# Fitting an antibody Fv to a DUF2922 domain

Target, a DUF2922 domain-containing protein from Petrotogaceae: MKRLRMKFYDPVEKKSKTISIDGVIDGLTQDDVEPVMEGLIGVLVPASSLVDEASIVETTTEEIFNLIEN

Starting Fv: VH: EVQLVQSGAEVKKPGESLKISCKGSGYDFTKYWIGWVRQMPGKGLEWMGVINPEESGARYSPSFQGQVTISADKSISTAYLQWSSLKASDTAMYYCARLEAYDEDEPFLFLYDVWGKGTTVTVSS VL: QSVLTQPPSASGTPGQRVTISCSGSSSISGPSFNYWYQQLPGTAPKLFIYRIGEDWSGVPDRFSGSKSGTSASLAISGLRSEDEADYYCAAIEFLGLELVFGTGTKVTVL

Predicted starting complex, target first:
């Protein structure tokens, strides 16, 4: 599973805010993500916010053993 | 402990205004976002939009943009869904739901973990 | 707009395995991830499965989710009468930044 983390910085409040989306597709680019983030400014995050960064977080699990198969 | 309490059923006529409510309890209302979902009789679920109560800003589904108003009053931990002029096609069940969050400063957009029981709205002549 | 298509119904006898498909459109903003909501008759929806390989708290082990590309599947092993409900997949249409529910599948136990 891939999680997109969209991070904003608000210089007025001197705080960061991250909005996460689980289950994003592969191959998201800056050109895909940055306009979406800009559209959230003054709507879901304060109007003074700036686009800071976006990252993809991926967690994988490798089963080492499973002695009791349920 | 965490609950969303929705206002009671409404019976209205076309052209009337309506504001229904969704009160959050058992958590810090300003730290979690609230979405609204419509279900017309015998039909599936439709996402209407989401509000950040702290900012009072709302983002709408394109299908509902300009059709309803989503708002919040954080002083009483309540979100609202409002019509200025009801149509018969607004007859439906309306749910509010709370977004899951990774932590207080990192909400998961569109992952709804707590749901209200719904408000039935009937619009008929 | 993206559409998540589900069969309108699925049925089985007690003990059978029932599988519900969910297909995204070929639009490139579809999910790589599988959400499932259950709606029992007369109740609000509840989040049922939101991660592959992880179940939401209180979900019976006989329910499992899987995905491949823009398609997802919910399987019910050992079907029981209490599993009669509507099941909705859900995904995010990223470029439009909206939640899309699937068309819904009514599961009937014969």
């Amino acid at each position: 599973m891939k999680r997109l983390r969209m991070k904003f910085y608000d210089p007025v409040e001197k705080k960061s805010k991250t909005i996460s989306i689980d289950g994003v597709i592969d191959g998201l680019t800056q050109d895909d993500v940055e306009p979406v983030m800009e559209g959230l400014i003054g709507v879901l995050v304060p109007a003074s916010s700036l686009v800071d960064e976006a990252s993809i977080v991926e967690t994988t699990t490798e089963e080492i053993f499973n002695l009791i198969e349920n | 402990e965490v609950q969303l309490v929705q206002s009671g059923a409404e019976v209205k006529k076309p052209g009337e205004s309506l504001k229904i409510s969704c009160k959050g309890s058992g958590y810090d209302f300003t730290k979690y976002w609230i979405g609204w979902v419509r279900q017309m009789p015998g039909k599936g679920l439709e996402w209407m939009g989401v509000i950040n109560p702290e900012e009072s800003g709302a983002r709408y589904s394109p299908s509902f943009q300009g059709q309803v108003t989503i708002s919040a009053d954080k002083s009483i931990s309540t979100a609202y869904l409002q019509w200025s002029s009801l149509k018969a096609s607004d007859t439906a069940m309306y749910y509010c739901a709370r977004l899951e969050a990774y932590d207080e400063d990192e909400p998961f957009l569109f992952l709804y973990d707590v749901w209200g029981k719904g408000t039935t709205v009937t619009v008929s002549s | 707009q993206s559409v998540l298509t589900q069969p309108p119904s699925a049925s089985g006898t007690p003990g059978q395995r029932v599988t519900i498909s969910c297909s995204g459109s070929s639009s490139i903003s579809g999910p790589s991830f599988n959400y499932w909501y259950q709606q029992l008759p007369g109740t609000a929806p509840k989040l049922f499965i939101y991660r592959i390989g992880e179940d939401w708290s209180g979900v019976p082990d006989r329910f499992s989710g899987s995905k491949s590309g823009t398609s997802a599947s919910l399987a019910i092993s050992g079907l029981r009468s209490e599993d009669e409900a509507d099941y909705y997949c859900a995904a995010i249409e990223f470029l439009g930044l909206e939640l899309v529910f699937g068309t819904g599948t009514k599961v009937t136990v014969l």

The site combines target strands (Arg3 to Met6 and Ser16 to Asp22), a helical face (Asp32, Val33, Val36, Leu40) and several loops, including Val43 to Pro46. In the starting design, CDR-H3 lies along the strand around Ser20, CDR-H1 and CDR-H2 meet Leu44, and CDR-L3 reaches the helix.

Antibody residues are marked HC (heavy chain) or LC (light chain), and unmarked residues belong to the target. Numbering is sequential along each chain and follows no antibody scheme. Every structure and outcome here is computed, not measured. Each round mutates the best design so far, the incumbent, and is judged against it.

## CDR-H3 and CDR-H1

Q: In round 1, what does HC E104I/D105Y do to the starting design?

A: Predicted affinity is lower, so the starting design stays. HC Asp105 makes a backbone hydrogen bond with Thr18, whereas HC Tyr105 only grazes that residue. HC Ile104 gives up the faint contact of HC Glu104 with Lys17. Two bulky, less polar side chains may suit this strand edge poorly, though their effects cannot be separated.

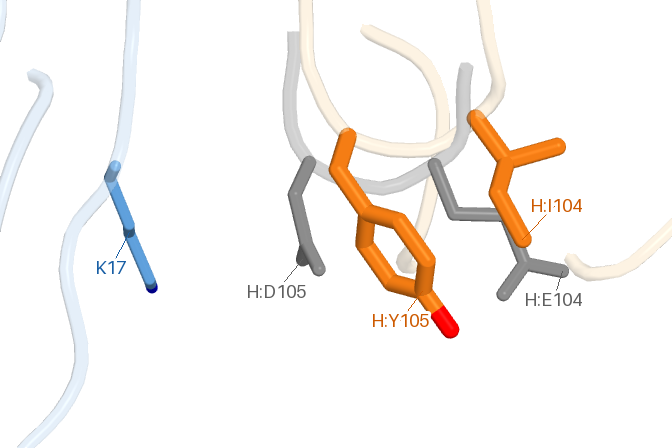
HC E104I/D105Y near Lys17, with old side chains in gray, new ones in orange and target residues in blue. Each close-up shows one of several predicted models, with close polar atoms joined by dashes; the discussion ignores those that don't recur across predictions.

Q: How does HC W33F/Y102E fare in round 2?

A: Predicted affinity is higher, and this becomes the incumbent. HC Phe33 covers Ile19 and Leu44 as the tryptophan did. HC Glu102 forms a salt bridge with Arg3, which the tyrosine hardly reached. LC Ser32 and LC Asn34 gain contacts with Gly23 and Met1, though HC Arg59 leaves Leu44 and LC Arg51 nears the like-charged Arg3. Either mutation, or both, could explain the gain.

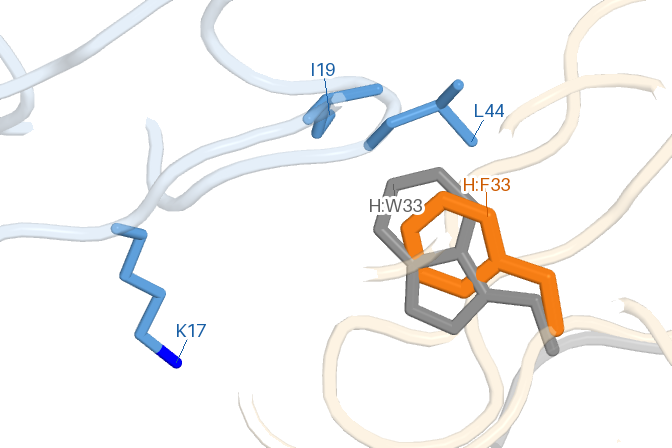
HC W33F with Lys17, Ile19 and Leu44.

Q: Round 3 tries HC F33P. What follows?

A: The incumbent holds, because predicted affinity is lower. HC Pro33 merely brushes Val43, leaving Ile19 and Leu44 without their aromatic partner. The pose shifts, HC Val50 and HC Asn52 lose Leu44, and HC Asn52 bonds to the Val43 backbone instead. This hydrophobic patch seems to need a side chain with more reach than proline.

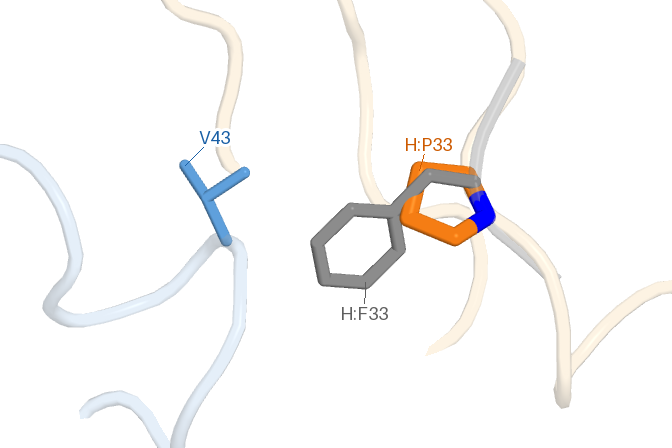
HC F33P beside Val43, with the old binder laid onto the new pose.

## The central strand and its flanks

Q: What comes of HC E55Q/LC L97V in round 4?

A: Predicted affinity is about the same, and neither mutation is kept. HC Gln55 rests against Val45 and Pro46 as the glutamate does, suggesting that charge matters little there. The shorter LC Val97 keeps Val36 but misses Leu40. Light-chain contacts with Met1, Ile21 and Asp22 also lapse, at no clear cost.

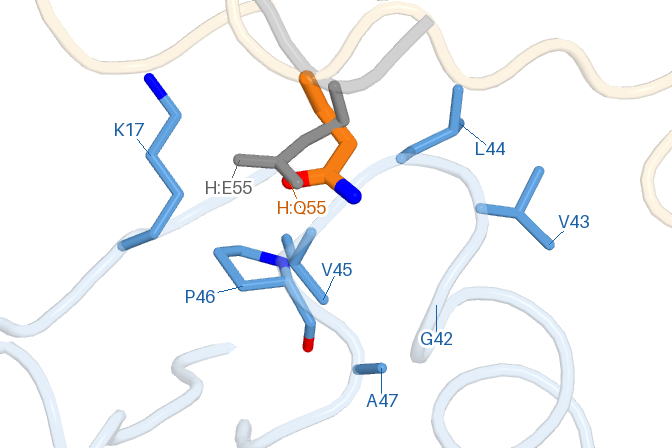
HC E55Q with Lys17 and the target stretch from Gly42 to Ala47.

Q: Round 5 introduces HC L109Y. How does it compare?

A: Predicted affinity is far lower, and the leucine stays. HC Leu109 lies against Ile19 and Ile21 while its backbone pairs with Ser20. The tyrosine does neither, turning to Arg3 and Asp22 and hydrogen-bonding to Arg3. HC Phe33 also loses Ile19, and HC Glu102 loses its salt bridge. The larger, polar-tipped ring probably cannot fit where leucine sits.

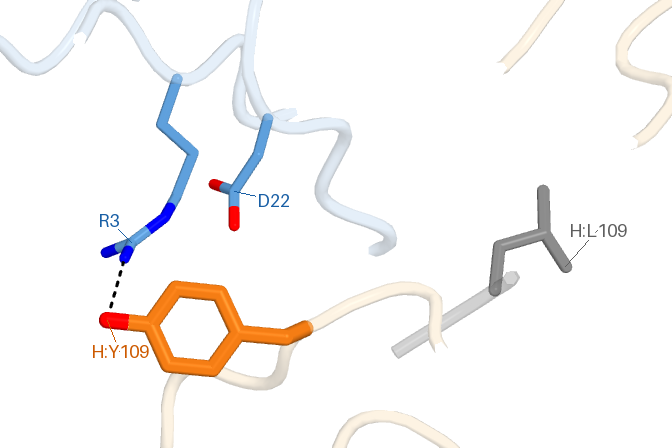
HC L109Y with Arg3 and Asp22, the old binder laid onto the new pose.

Q: What is the effect of LC I52F in round 6?

A: Predicted affinity is essentially unchanged, so the incumbent remains. LC Ile52 only skims Met1, and the phenylalanine finds no lasting partner. LC Ser32 gains a hydrogen bond to the Val24 backbone while LC Asn34 loses Met1. The extra hydrophobic surface appears to go unused.

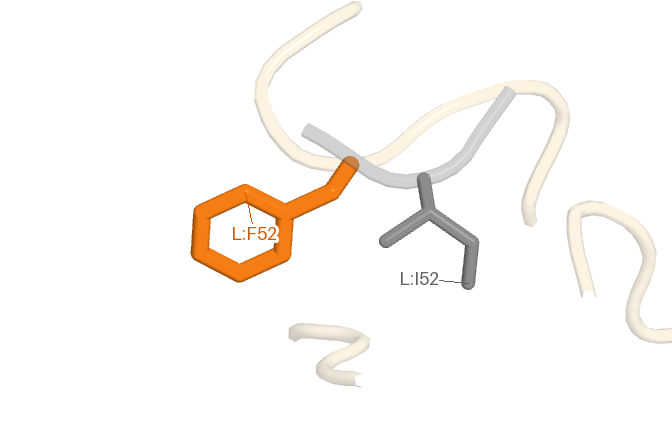
LC I52F, with no target residue close enough to draw.

Q: Where does HC P107V leave the design in round 7?

A: Predicted affinity is higher, making this the new incumbent. HC Pro107 pairs with the Ser20 backbone, while HC Val107 pairs with both Ser20 and Thr18. Valine has the backbone NH that proline lacks and favors extended strands, which plausibly explains the gain. HC Glu104 adds a hydrogen bond to Lys17. The improvement comes even though HC Phe108 leaves Asp22 and the salt bridge from HC Glu102 to Arg3 disappears.

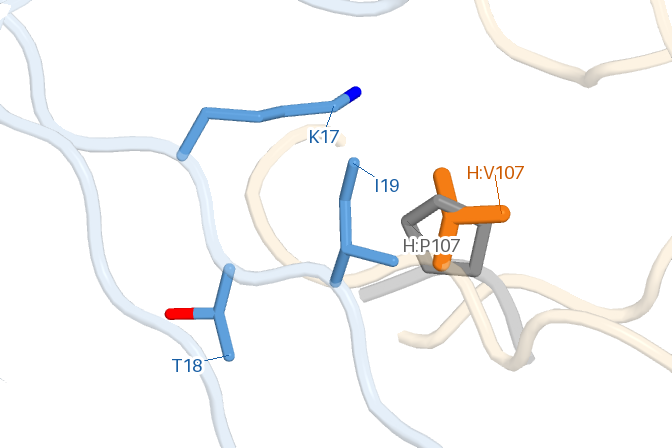
HC P107V alongside Lys17, Thr18 and Ile19.

Q: In round 8, what happens with LC P31A/I52N?

A: There is no appreciable change in predicted affinity, and the pair is set aside. LC Ala31 just reaches Ile25, where the proline has no steady contact. In the current incumbent LC Ile52 rests on Met1 and Arg3, while asparagine keeps only a trace of contact with Met1. That packing seems to contribute little.

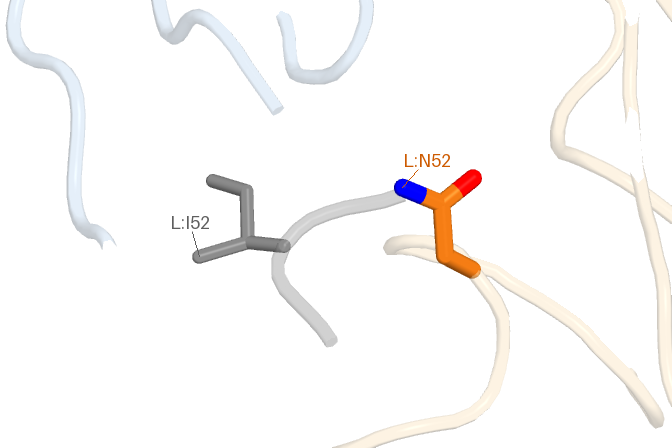
LC I52N, with the old binder laid onto the new pose and no target residue near enough to draw.

Q: Round 9 combines HC L109Y/LC G30L. What is the result?

A: The pair gives a much lower predicted affinity and is dropped. LC Leu30 reaches Leu28, where the glycine only grazed Ile25, but HC Tyr109 loses Ile19, Ile21 and the Ser20 pairing, and scarcely meets Asp22. The pose shifts, pulling HC Phe33 off Ile19, and HC Val50 and HC Asn52 lose contacts with Leu44. Given round 5, the tyrosine is the likely cause.

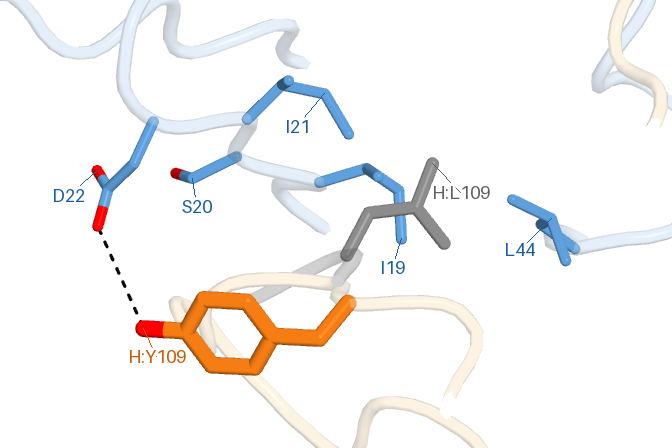
HC L109Y with Ile19, Ser20, Ile21, Asp22 and Leu44.

## CDR-H2 and CDR-H3

Q: How does round 10's HC E55Y turn out?

A: Predicted affinity stays level, and the glutamate is retained. HC Tyr55 contacts Pro46 but no longer Val45, while HC Arg59 regains Leu44. Together with round 4, this suggests a position that accepts acidic, neutral or aromatic side chains about equally.

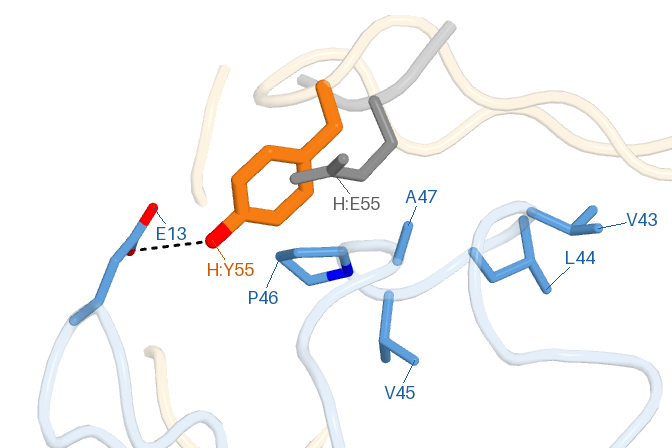
HC E55Y with Glu13 and the target stretch from Val43 to Ala47.

Q: What does HC D105T bring in round 11?

A: It leaves predicted affinity much as it was and is not adopted. HC Thr105 keeps the aspartate's backbone hydrogen bond with Thr18, so the negative charge looks dispensable. A small polar residue preserves the pairing that was lost in round 1's tyrosine-containing design.

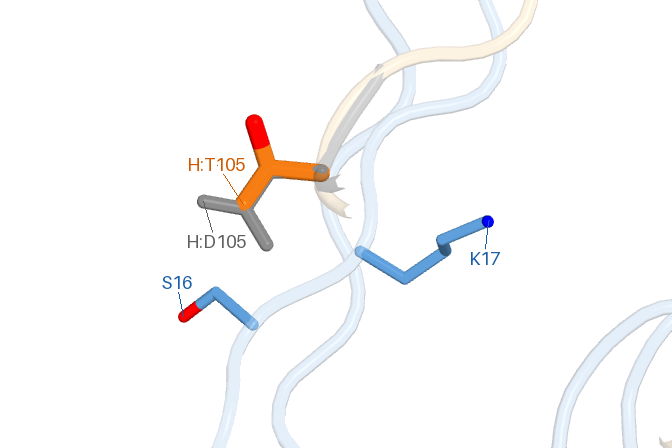
HC D105T near Ser16 and Lys17.

Q: Round 12 tests HC F110Y. What is the verdict?

A: Predicted affinity is far lower, so the phenylalanine stays. Both rings lie against Ile21. Elsewhere HC Phe33 loses Ile19, HC Glu55 loses Val45, and LC Phe94 gains Asp32. These changes do not fully explain so large a drop. One possibility is that the added hydroxyl is crowded or buried without a partner in a hydrophobic spot.

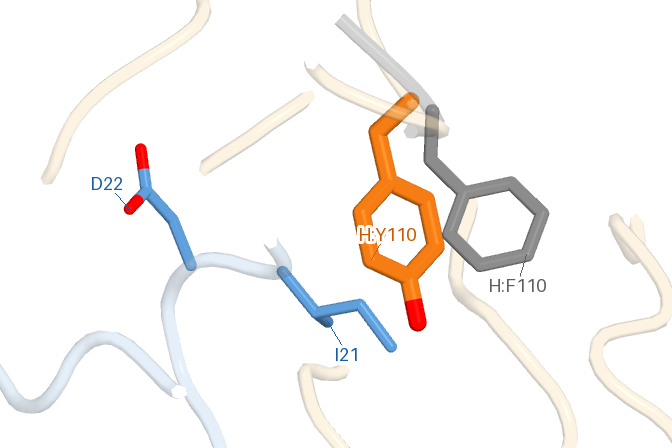
HC F110Y with Ile21 and Asp22.

## The edges of the interface

Q: How does HC E106T/LC L95P perform in round 13?

A: Predicted affinity is comparable, and the incumbent continues. HC Thr106 keeps Thr18 but gives up the glutamate's salt bridge with Arg5 and hydrogen bond to Ser20, and HC Glu104 loses its bond to Lys17. LC Pro95 grazes Val36, while the leucine grazes Asp32 as well. New contacts of HC Phe108 with Asp22 and LC Phe94 with Asp32 may compensate, or the salt bridge may simply be worth little.

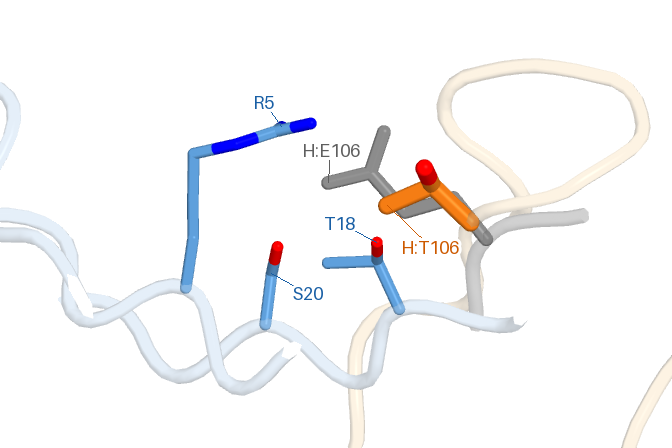
HC E106T with Arg5, Thr18 and Ser20.

Q: What about LC L95E in round 14?

A: Predicted affinity hardly moves, and the mutation is left behind. LC Glu95 keeps a faint contact with Val36 and loses the leucine's faint contact with Asp32. The position is probably exposed enough to accept a charge.

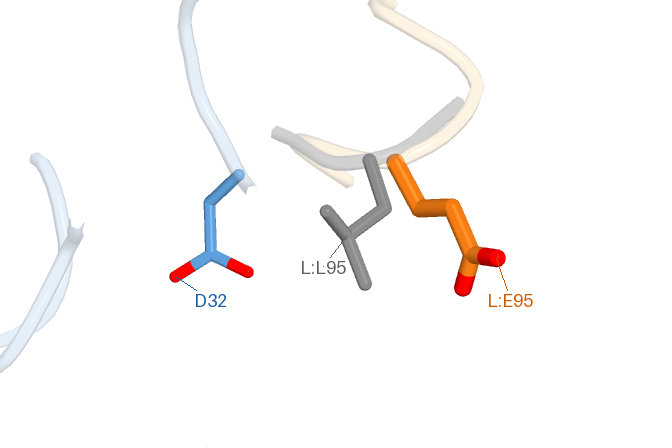
LC L95E near Asp32.

Q: In round 15, what does LC S27K do?

A: The two designs are similar in predicted affinity, so the serine remains. Neither serine nor lysine makes a lasting contact with the target, and the added positive charge appears to have nothing to act on.

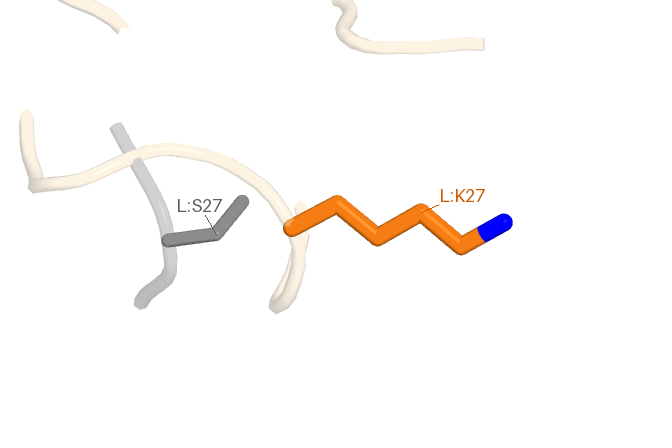
LC S27K, with the old binder laid onto the new pose and no target residue within drawing range.

Q: Round 16 makes LC I52S. How does it fare?

A: Predicted affinity shows no real difference, and the incumbent stands. LC Ser52 abandons the isoleucine's contacts with Met1 and Arg3. Phenylalanine, asparagine and serine have all been tolerated here, which suggests that this contact is peripheral.

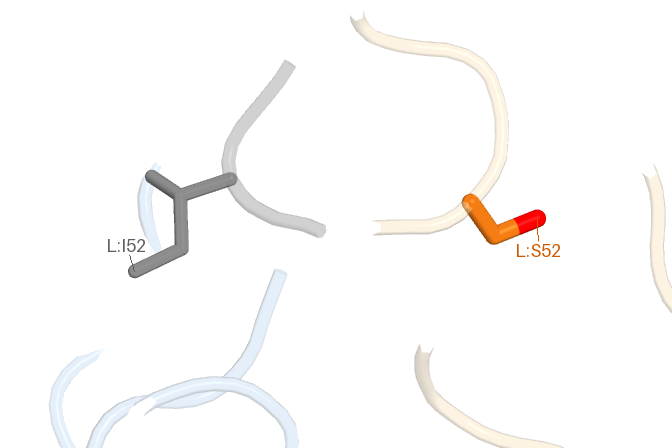
LC I52S, with the old binder laid onto the new pose and no target residue close enough to show.

## The whole interface

The best design comes from round 7 and carries HC W33F/Y102E/P107V. Its predicted affinity is far higher than that of the starting Fv, and its modelled interface is moderately confident.

Final Fv: VH: EVQLVQSGAEVKKPGESLKISCKGSGYDFTKYFIGWVRQMPGKGLEWMGVINPEESGARYSPSFQGQVTISADKSISTAYLQWSSLKASDTAMYYCARLEAEDEDEVFLFLYDVWGKGTTVTVSS VL: QSVLTQPPSASGTPGQRVTISCSGSSSISGPSFNYWYQQLPGTAPKLFIYRIGEDWSGVPDRFSGSKSGTSASLAISGLRSEDEADYYCAAIEFLGLELVFGTGTKVTVL

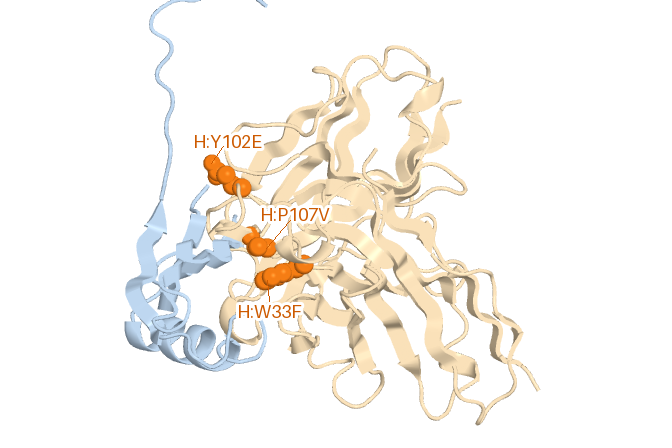
The final complex, with the target in pale blue, the binder in pale orange and side chains that differ from the start as orange spheres.

The predictions favor a CDR-H3 that pairs with the target's strand, backbone to backbone, at Thr18 and Ser20. HC positions 105, 107 and 109 carry this pairing, with a small polar residue at 105 and valine in preference to proline at 107.

They also favor close hydrophobic cover for Ile19, Ile21 and Leu44: leucine at HC 109, phenylalanine at HC 110 and an aromatic ring at HC 33. HC Asn52 bonds to the Leu44 backbone, and LC Phe94 spans Leu4, Met6, Ile21, Leu28, Val33 and Val36, though neither is tested by mutation.

Salt bridges to Arg3 and Arg5 appear less important, and HC 55 and LC 27, 52 and 95 accept the substitutions tried with no predicted gain. The predictions argue against tyrosine at HC 109 or 110, proline at HC 33, and the bulky pairing of HC Ile104 with HC Tyr105.